A surface made largely of loops, and rich in alanine and glycine, offers a binder few large side chains to grip. Such was the problem posed by this site on an Ada DNA repair metal-binding domain-containing protein from Paracoccaceae, where the N-terminal segment lay beside the end of a helix and the loop following it.

The target sequence was: MKLHLAGQAPTEDDWAAFVGRQPTGRVWAVATTGIHCRDGCPARPCLRQNLRVFDTRAMAEAAGFRACKRCGGGA

The starting binder, a 119-residue nanobody, was: QVQLVESGGGLVQPGGSLRLSCAASGSIYNIVSVGWYRQAPGEQRESVASMNVIGRTTYADSVKGRFTISRDNAKNTVALQMNSLKPEDTAVYYCHADSYYGYYSTKYWGQGTQVTVSS

Folding the sequences together gives this model.
């Protein structure tokens, strides 16, 4: 694919950590809602196909995601 | 050197339609938005339509309801469907992509495709 959107699809390890609410330091972004979250967000996990992973909050926000109101967004 | 390449421009009568397409000659990474700009002779280049990573679109007021931006992941292209064309839409249309890496950003442009709307 020649047009690679910002963020990454979750690896198996990312997905396991996301659903397990493990501390990772990742910024978790949900394509269907347009929000980004930090580790351990209390909101119900999205489908894996709708999850994008970012290293920083700034990268997620440049891509158009906004902070989740429940967890405050990525750190 | 990676370049964006537009196609689909041409001459069309008022009220007609054209579909522009944009492809990359190689891989572009960390794209935060894709879009279309246009420039008429003697005018500044203006944004026409854009789409971010989550598919949220923004349109210039002058084209709302007539133009539709889309992204086809299977074909690896960005398109602009232009309906109900007016003489005022006459311009060179440029495909555009923004990449963002945190510590720098990069803008990619095509060379442009001419759209002429004339009786």

Residues are numbered sequentially along each chain, not by an antibody scheme. All structures and binding changes came from prediction, and none was measured. The binder's CDR1 ran along target Lys2 to Ala6, pairing backbone with backbone, while CDR2 covered target Gly34 and Ala63 to Phe65, and CDR3 reached the helix. Each step mutated the baseline, the best design up to that point.

The first step changed Ile54 to Val in CDR2, where the isoleucine had rested on target Gly34 and Phe65. The prediction called this better, and the variant became the baseline. Valine kept those contacts and added Gly64, suggesting that a shorter side chain nestled more closely against the glycines.

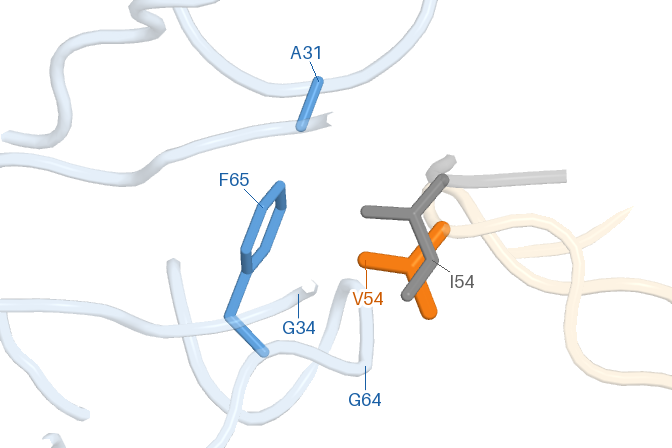
Ile54 to Val beside target Ala31, Gly34, Gly64 and Phe65, with the old side chain gray, the new one orange and target residues blue. These views use one predicted model apiece and draw its polar contacts as dashes; some don't hold up in repeat predictions, and the text doesn't count them.

In CDR3, Tyr100 to Arg replaced a ring that lay against Met59 and Ala62 of the target helix. Set against the baseline, the variant's predicted binding was far inferior. Arginine only grazed target Ala62 to Gly64, and binder Val32, Val53 and Val54 each lost a contact, although Val54 gained Ala31. A flexible, charged chain was probably a poor cover for this nonpolar patch.

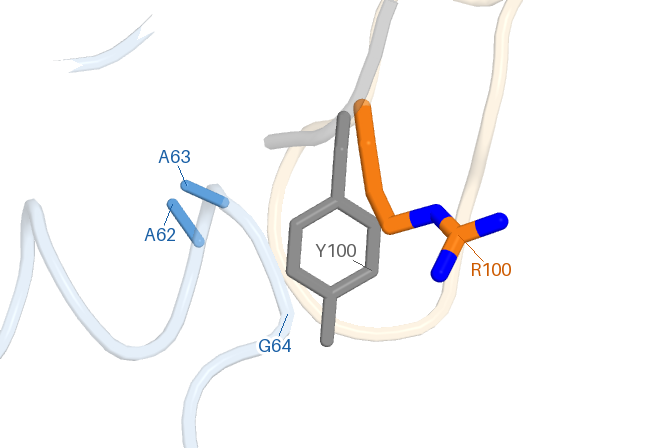
Tyr100 to Arg near target Ala62, Ala63 and Gly64, with the old binder laid onto the new pose.

Arg56 to Gln altered a CDR2 residue that hydrogen-bonded to the backbone of target Gly64 but sat near the like charge of Arg66. Adding this mutation was expected to make binding weaker. Glutamine merely brushed Gly64, and binder Val54 lost its contact there. In this setting, the hydrogen bond apparently outweighed the repulsion.

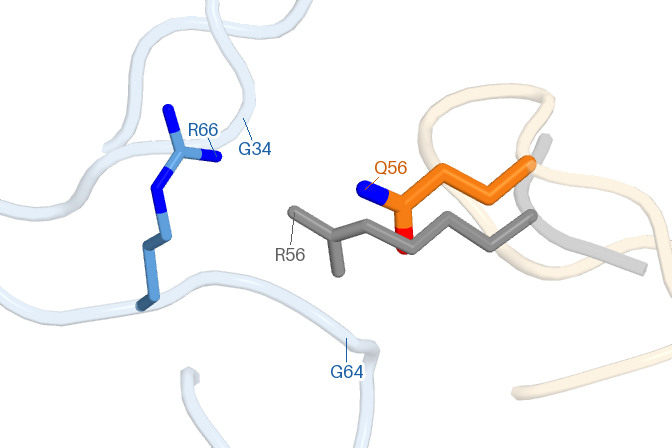
Arg56 to Gln near target Gly34, Gly64 and Arg66.

The next step took Val32 to Gln in CDR1, where valine had been seated on target Ala62 and Ala63. The computed verdict was strongly destabilizing for binding. Glutamine hydrogen-bonded to the Ala63 backbone and met Phe65, but the pose shifted, and binder Val53 exchanged its hold on Ala63 and Phe65 for Ala6 and Arg52. The longer, polar side chain seemed to gain its bond by displacing a neighbor.

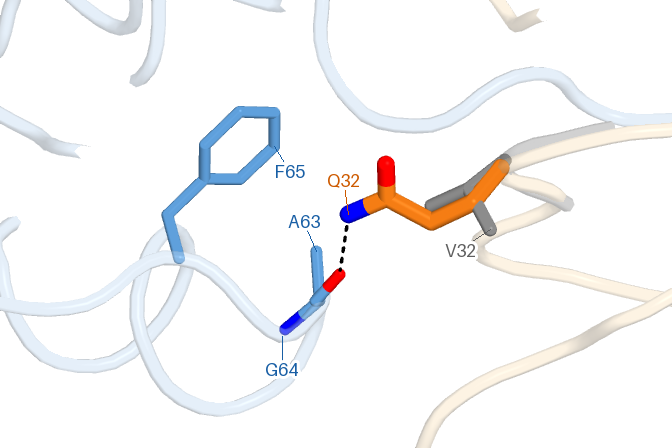
Val32 to Gln near target Ala63, Gly64 and Phe65, with the old binder laid onto the new pose.

Asn30 to Leu changed a CDR1 residue whose backbone paired with that of target His4. With leucine there, affinity was predicted to fall sharply. No reliable pose emerged, and a backbone contact alone does not explain such dependence on the side chain. Asparagine may have helped to shape the loop.

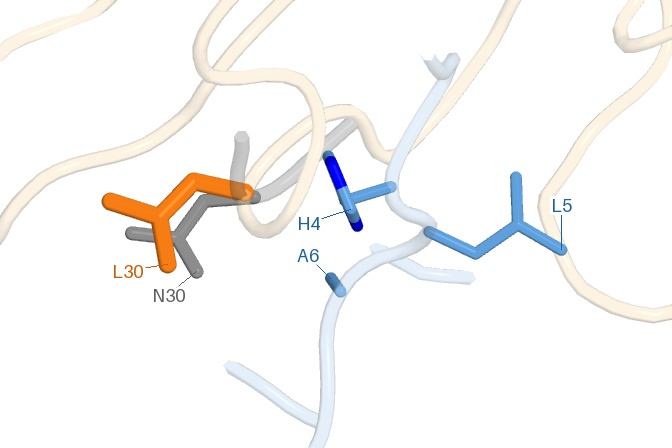
Asn30 to Leu near target His4, Leu5 and Ala6, with the variant laid onto the baseline pose.

In CDR2, Asn52 to Ile replaced a residue that only skimmed target Ala63 and Gly64. The prediction was far worse, and the binder could not be placed with confidence. So light a contact gave little explanation, though a small polar residue might have been needed to support the loop.

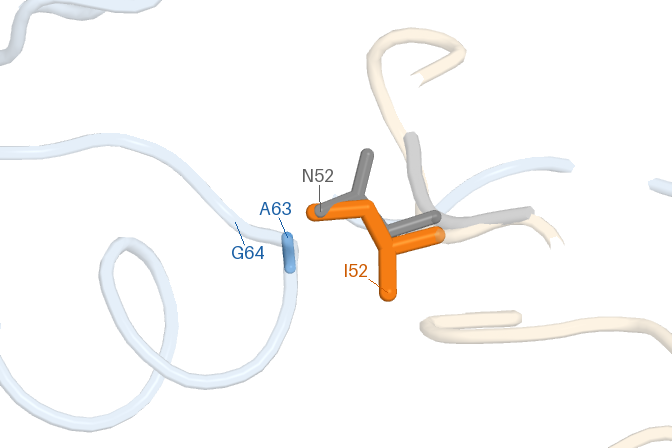
Asn52 to Ile near target Ala63 and Gly64, with the variant laid onto the baseline pose.

Ser27 to Tyr and Ile31 to Trp were then made together in CDR1. The serine had hydrogen-bonded to target His4, while the isoleucine lay against Leu3, His4 and Leu5 and paired its backbone with His4 and Ala6. Modelled binding proved far inferior to the baseline, with no dependable pose. Either large ring could have crowded the backbone pairing.

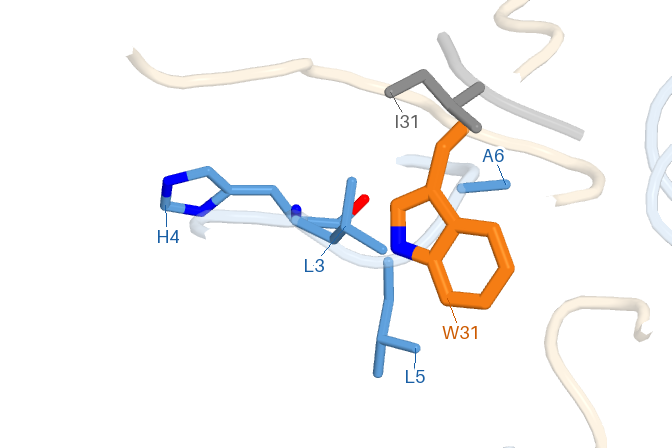
Ile31 to Trp near target Leu3, His4, Leu5 and Ala6.

Another step combined Val54 to Pro with Arg56 to Gln. The valine had contacted target Gly34, Gly64 and Phe65, and the arginine had bonded to the Gly64 backbone near Arg66. Together they were expected to make binding much tighter, and both were carried into the new baseline. Proline kept valine's contacts and added Ala31, while glutamine lightly touched Gly64 and Arg66 without the charge repulsion. Since Gln56 alone had been unfavorable, the compact proline ring, perhaps stiffening the loop, was the likelier source of the gain. It was never tested alone, however, and the two may have cooperated.

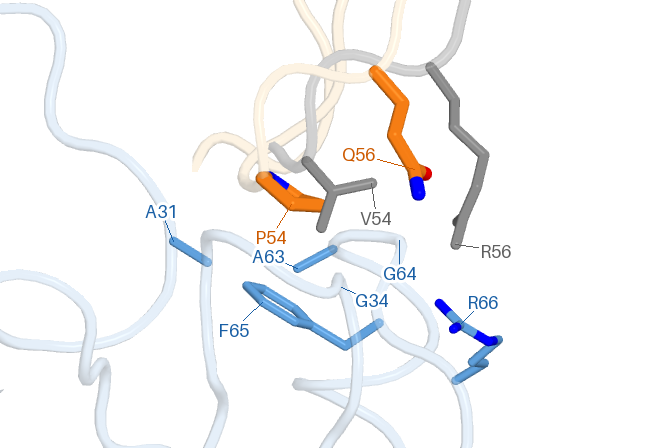
Val54 to Pro and Arg56 to Gln near target Ala31, Gly34, Ala63, Gly64, Phe65 and Arg66.

Asn52 to Gln lengthened a binder side chain that now rested against target Gly64. The change was predicted to destabilize binding severely, and it yielded no trustworthy pose. As neither isoleucine nor another amide had served here, asparagine's particular length and polarity seemed to matter together.

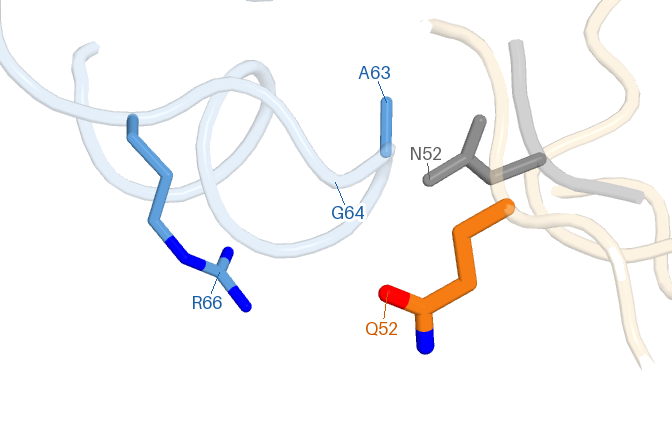
Asn52 to Gln near target Ala63, Gly64 and Arg66.

Pro54 to Val was paired with Tyr100 to Val, replacing the binder's contacts with target Ala31, Gly34, Gly64 and Phe65 in the first case and with Met59 and Ala62 in the second. For a binder carrying both, predicted affinity dropped steeply. Its placement was uncertain. Losing proline's rigidity or tyrosine's reach could each have contributed.

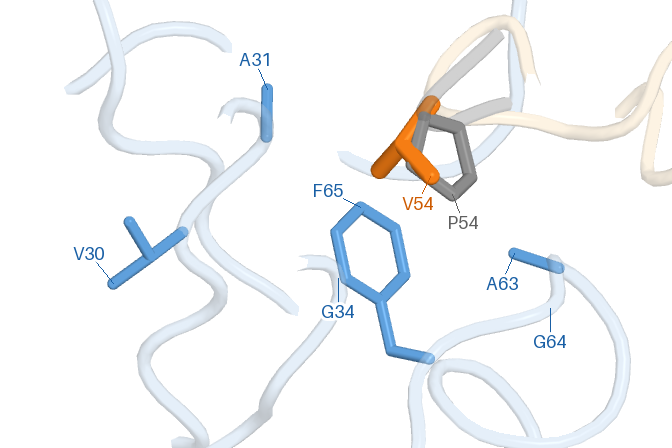
Pro54 to Val near target Val30, Ala31, Gly34, Ala63, Gly64 and Phe65, with the variant laid onto the baseline pose.

Pro54 to Glu, made alone, put an acid where the ring had met target Ala31, Gly34, Gly64 and Phe65. The computed result was far worse, without a credible pose. A carboxylate would probably have shed water there without finding a compensating partner, and the loop would have lost proline's constraint.

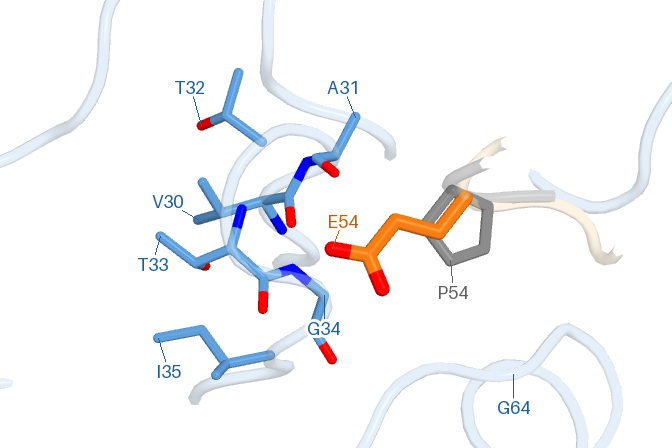
Pro54 to Glu near target Val30 to Ile35 and Gly64, with the variant laid onto the baseline pose.

Ile31 to Tyr and Pro54 to Leu altered both main contact regions, the isoleucine having lain along target Leu3 to Ala6 and the proline on the patch around Gly34 and Phe65. Compared with the baseline, predicted binding was much poorer. The complex could not be modelled confidently. Added bulk at either position was a plausible cause.

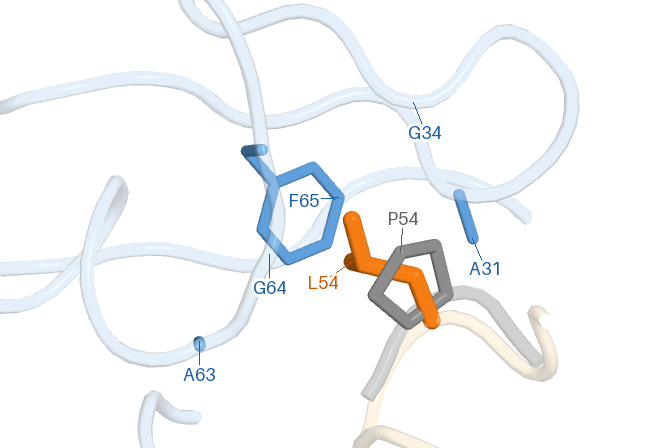
Pro54 to Leu near target Ala31, Gly34, Ala63, Gly64 and Phe65, with the variant laid onto the baseline pose.

Ser27 to Leu and Ile28 to His were introduced together in CDR1. The serine had hydrogen-bonded to target His4, and the isoleucine had touched Leu3 while pairing its backbone with Lys2 and His4. The pair was expected to weaken binding. Histidine preserved isoleucine's contacts, whereas leucine leaned on Lys2 and gave up the bond to His4. Either that loss or a more polar neighbor for Leu3 could have accounted for the decline.

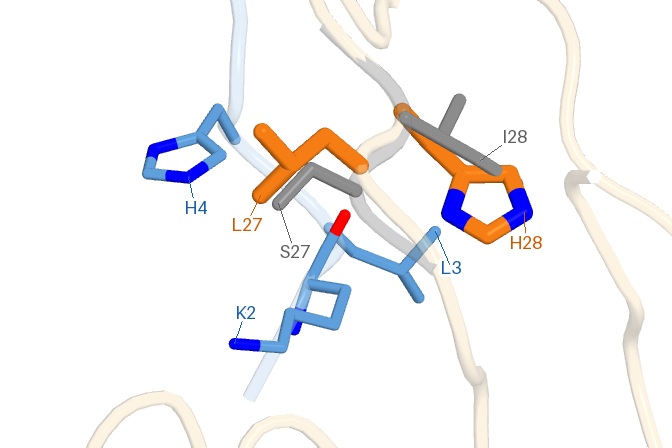
Ser27 to Leu and Ile28 to His near target Lys2, Leu3 and His4.

Pro54 to Tyr with Tyr100 to Val enlarged the binder residue at target Ala31, Gly34, Gly64 and Phe65 and shrank the one at Met59 and Ala62. The modelled effect on binding was strongly destabilizing, and no convincing pose was found. Crowding at the first site and lost coverage at the second were both possible, but could not be separated.

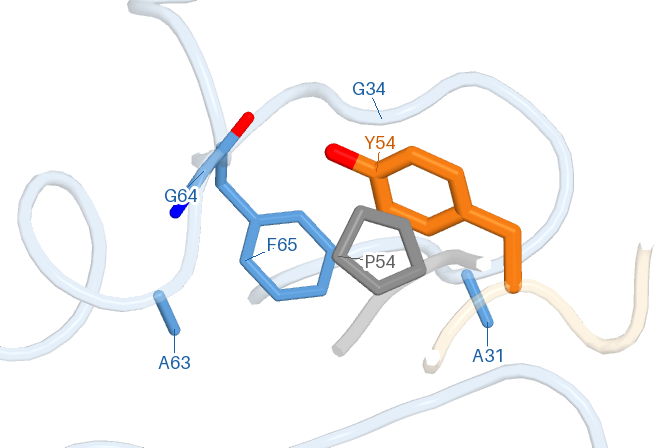
Pro54 to Tyr near target Ala31, Gly34, Ala63, Gly64 and Phe65.

Tyr29 to Phe removed a hydroxyl from the CDR1 ring lying on target His4, and was accompanied by Pro54 to Leu on the patch around Gly34 and Phe65. With both present, affinity was predicted to fall greatly. Each new residue kept its predecessor's contacts, but binder Asn52 lost Gly64 and Val53 lost Phe65. These losses within CDR2 suggested that leucine had disturbed its neighbors, although the phenylalanine could not be excluded.

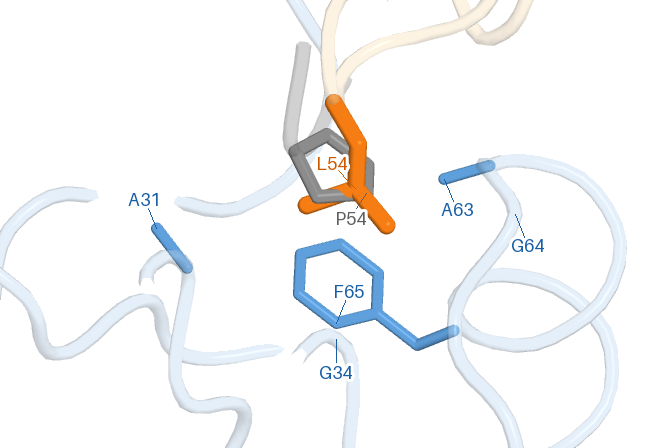
Pro54 to Leu near target Ala31, Gly34, Ala63, Gly64 and Phe65.

Val53 to Gly removed a CDR2 side chain that touched target Leu5, Ala63 and Phe65, at a position whose backbone also bonded to Ala63. The prediction called this far worse. The backbone bond survived, but the packing disappeared and binder Pro54 lost Ala31. Valine had evidently served as a nonpolar bridge between the target's N-terminal segment and its Phe65 region.

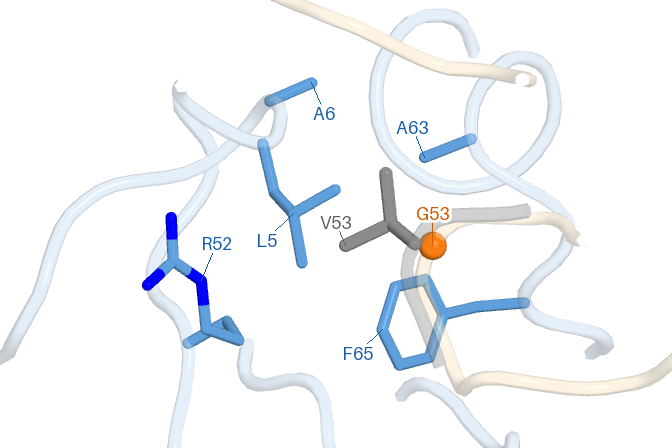
Val53 to Gly near target Leu5, Ala6, Arg52, Ala63 and Phe65.

The best design overall differed from the start by Ile54 to Pro and Arg56 to Gln. It had a confidently modelled interface and was predicted to bind far better than the starting nanobody.

Its sequence was: QVQLVESGGGLVQPGGSLRLSCAASGSIYNIVSVGWYRQAPGEQRESVASMNVPGQTTYADSVKGRFTISRDNAKNTVALQMNSLKPEDTAVYYCHADSYYGYYSTKYWGQGTQVTVSS

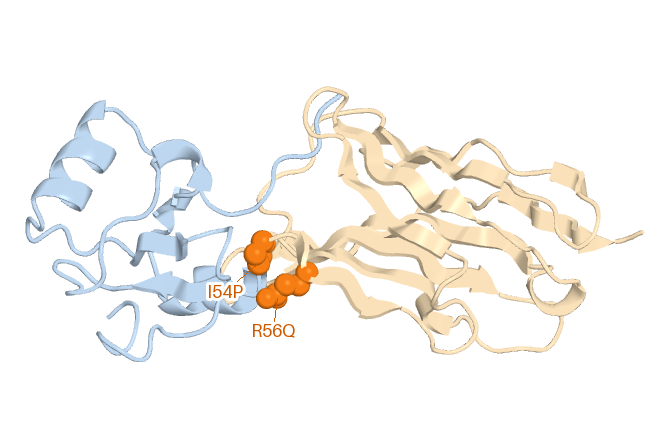
The final complex, with the target pale blue, the binder pale orange and the side chains that differ from the start as orange spheres.

Taken together, the predictions favored a CDR1 that paired its backbone with target Lys2, His4 and Ala6, flanked by framework Arg71 on Leu5 and Asn76 on Lys2 and Leu3. They favored keeping binder Asn30 and, on the evidence of paired mutations only, Ser27, Ile28 and Ile31. Across the alanine- and glycine-rich face, they preferred compact nonpolar side chains, namely binder Val32, Val53 and Pro54, with Asn52 beside target Gly64 and the ring of Tyr100 over Met59 and Ala62. Gln56 was favored only in company with Pro54. The changes to avoid were charge at positions 54 and 100, a long polar chain at 32, loss of the side chain at 53, replacement of the asparagines at 30 and 52 and, less certainly, added bulk at 31 or 54.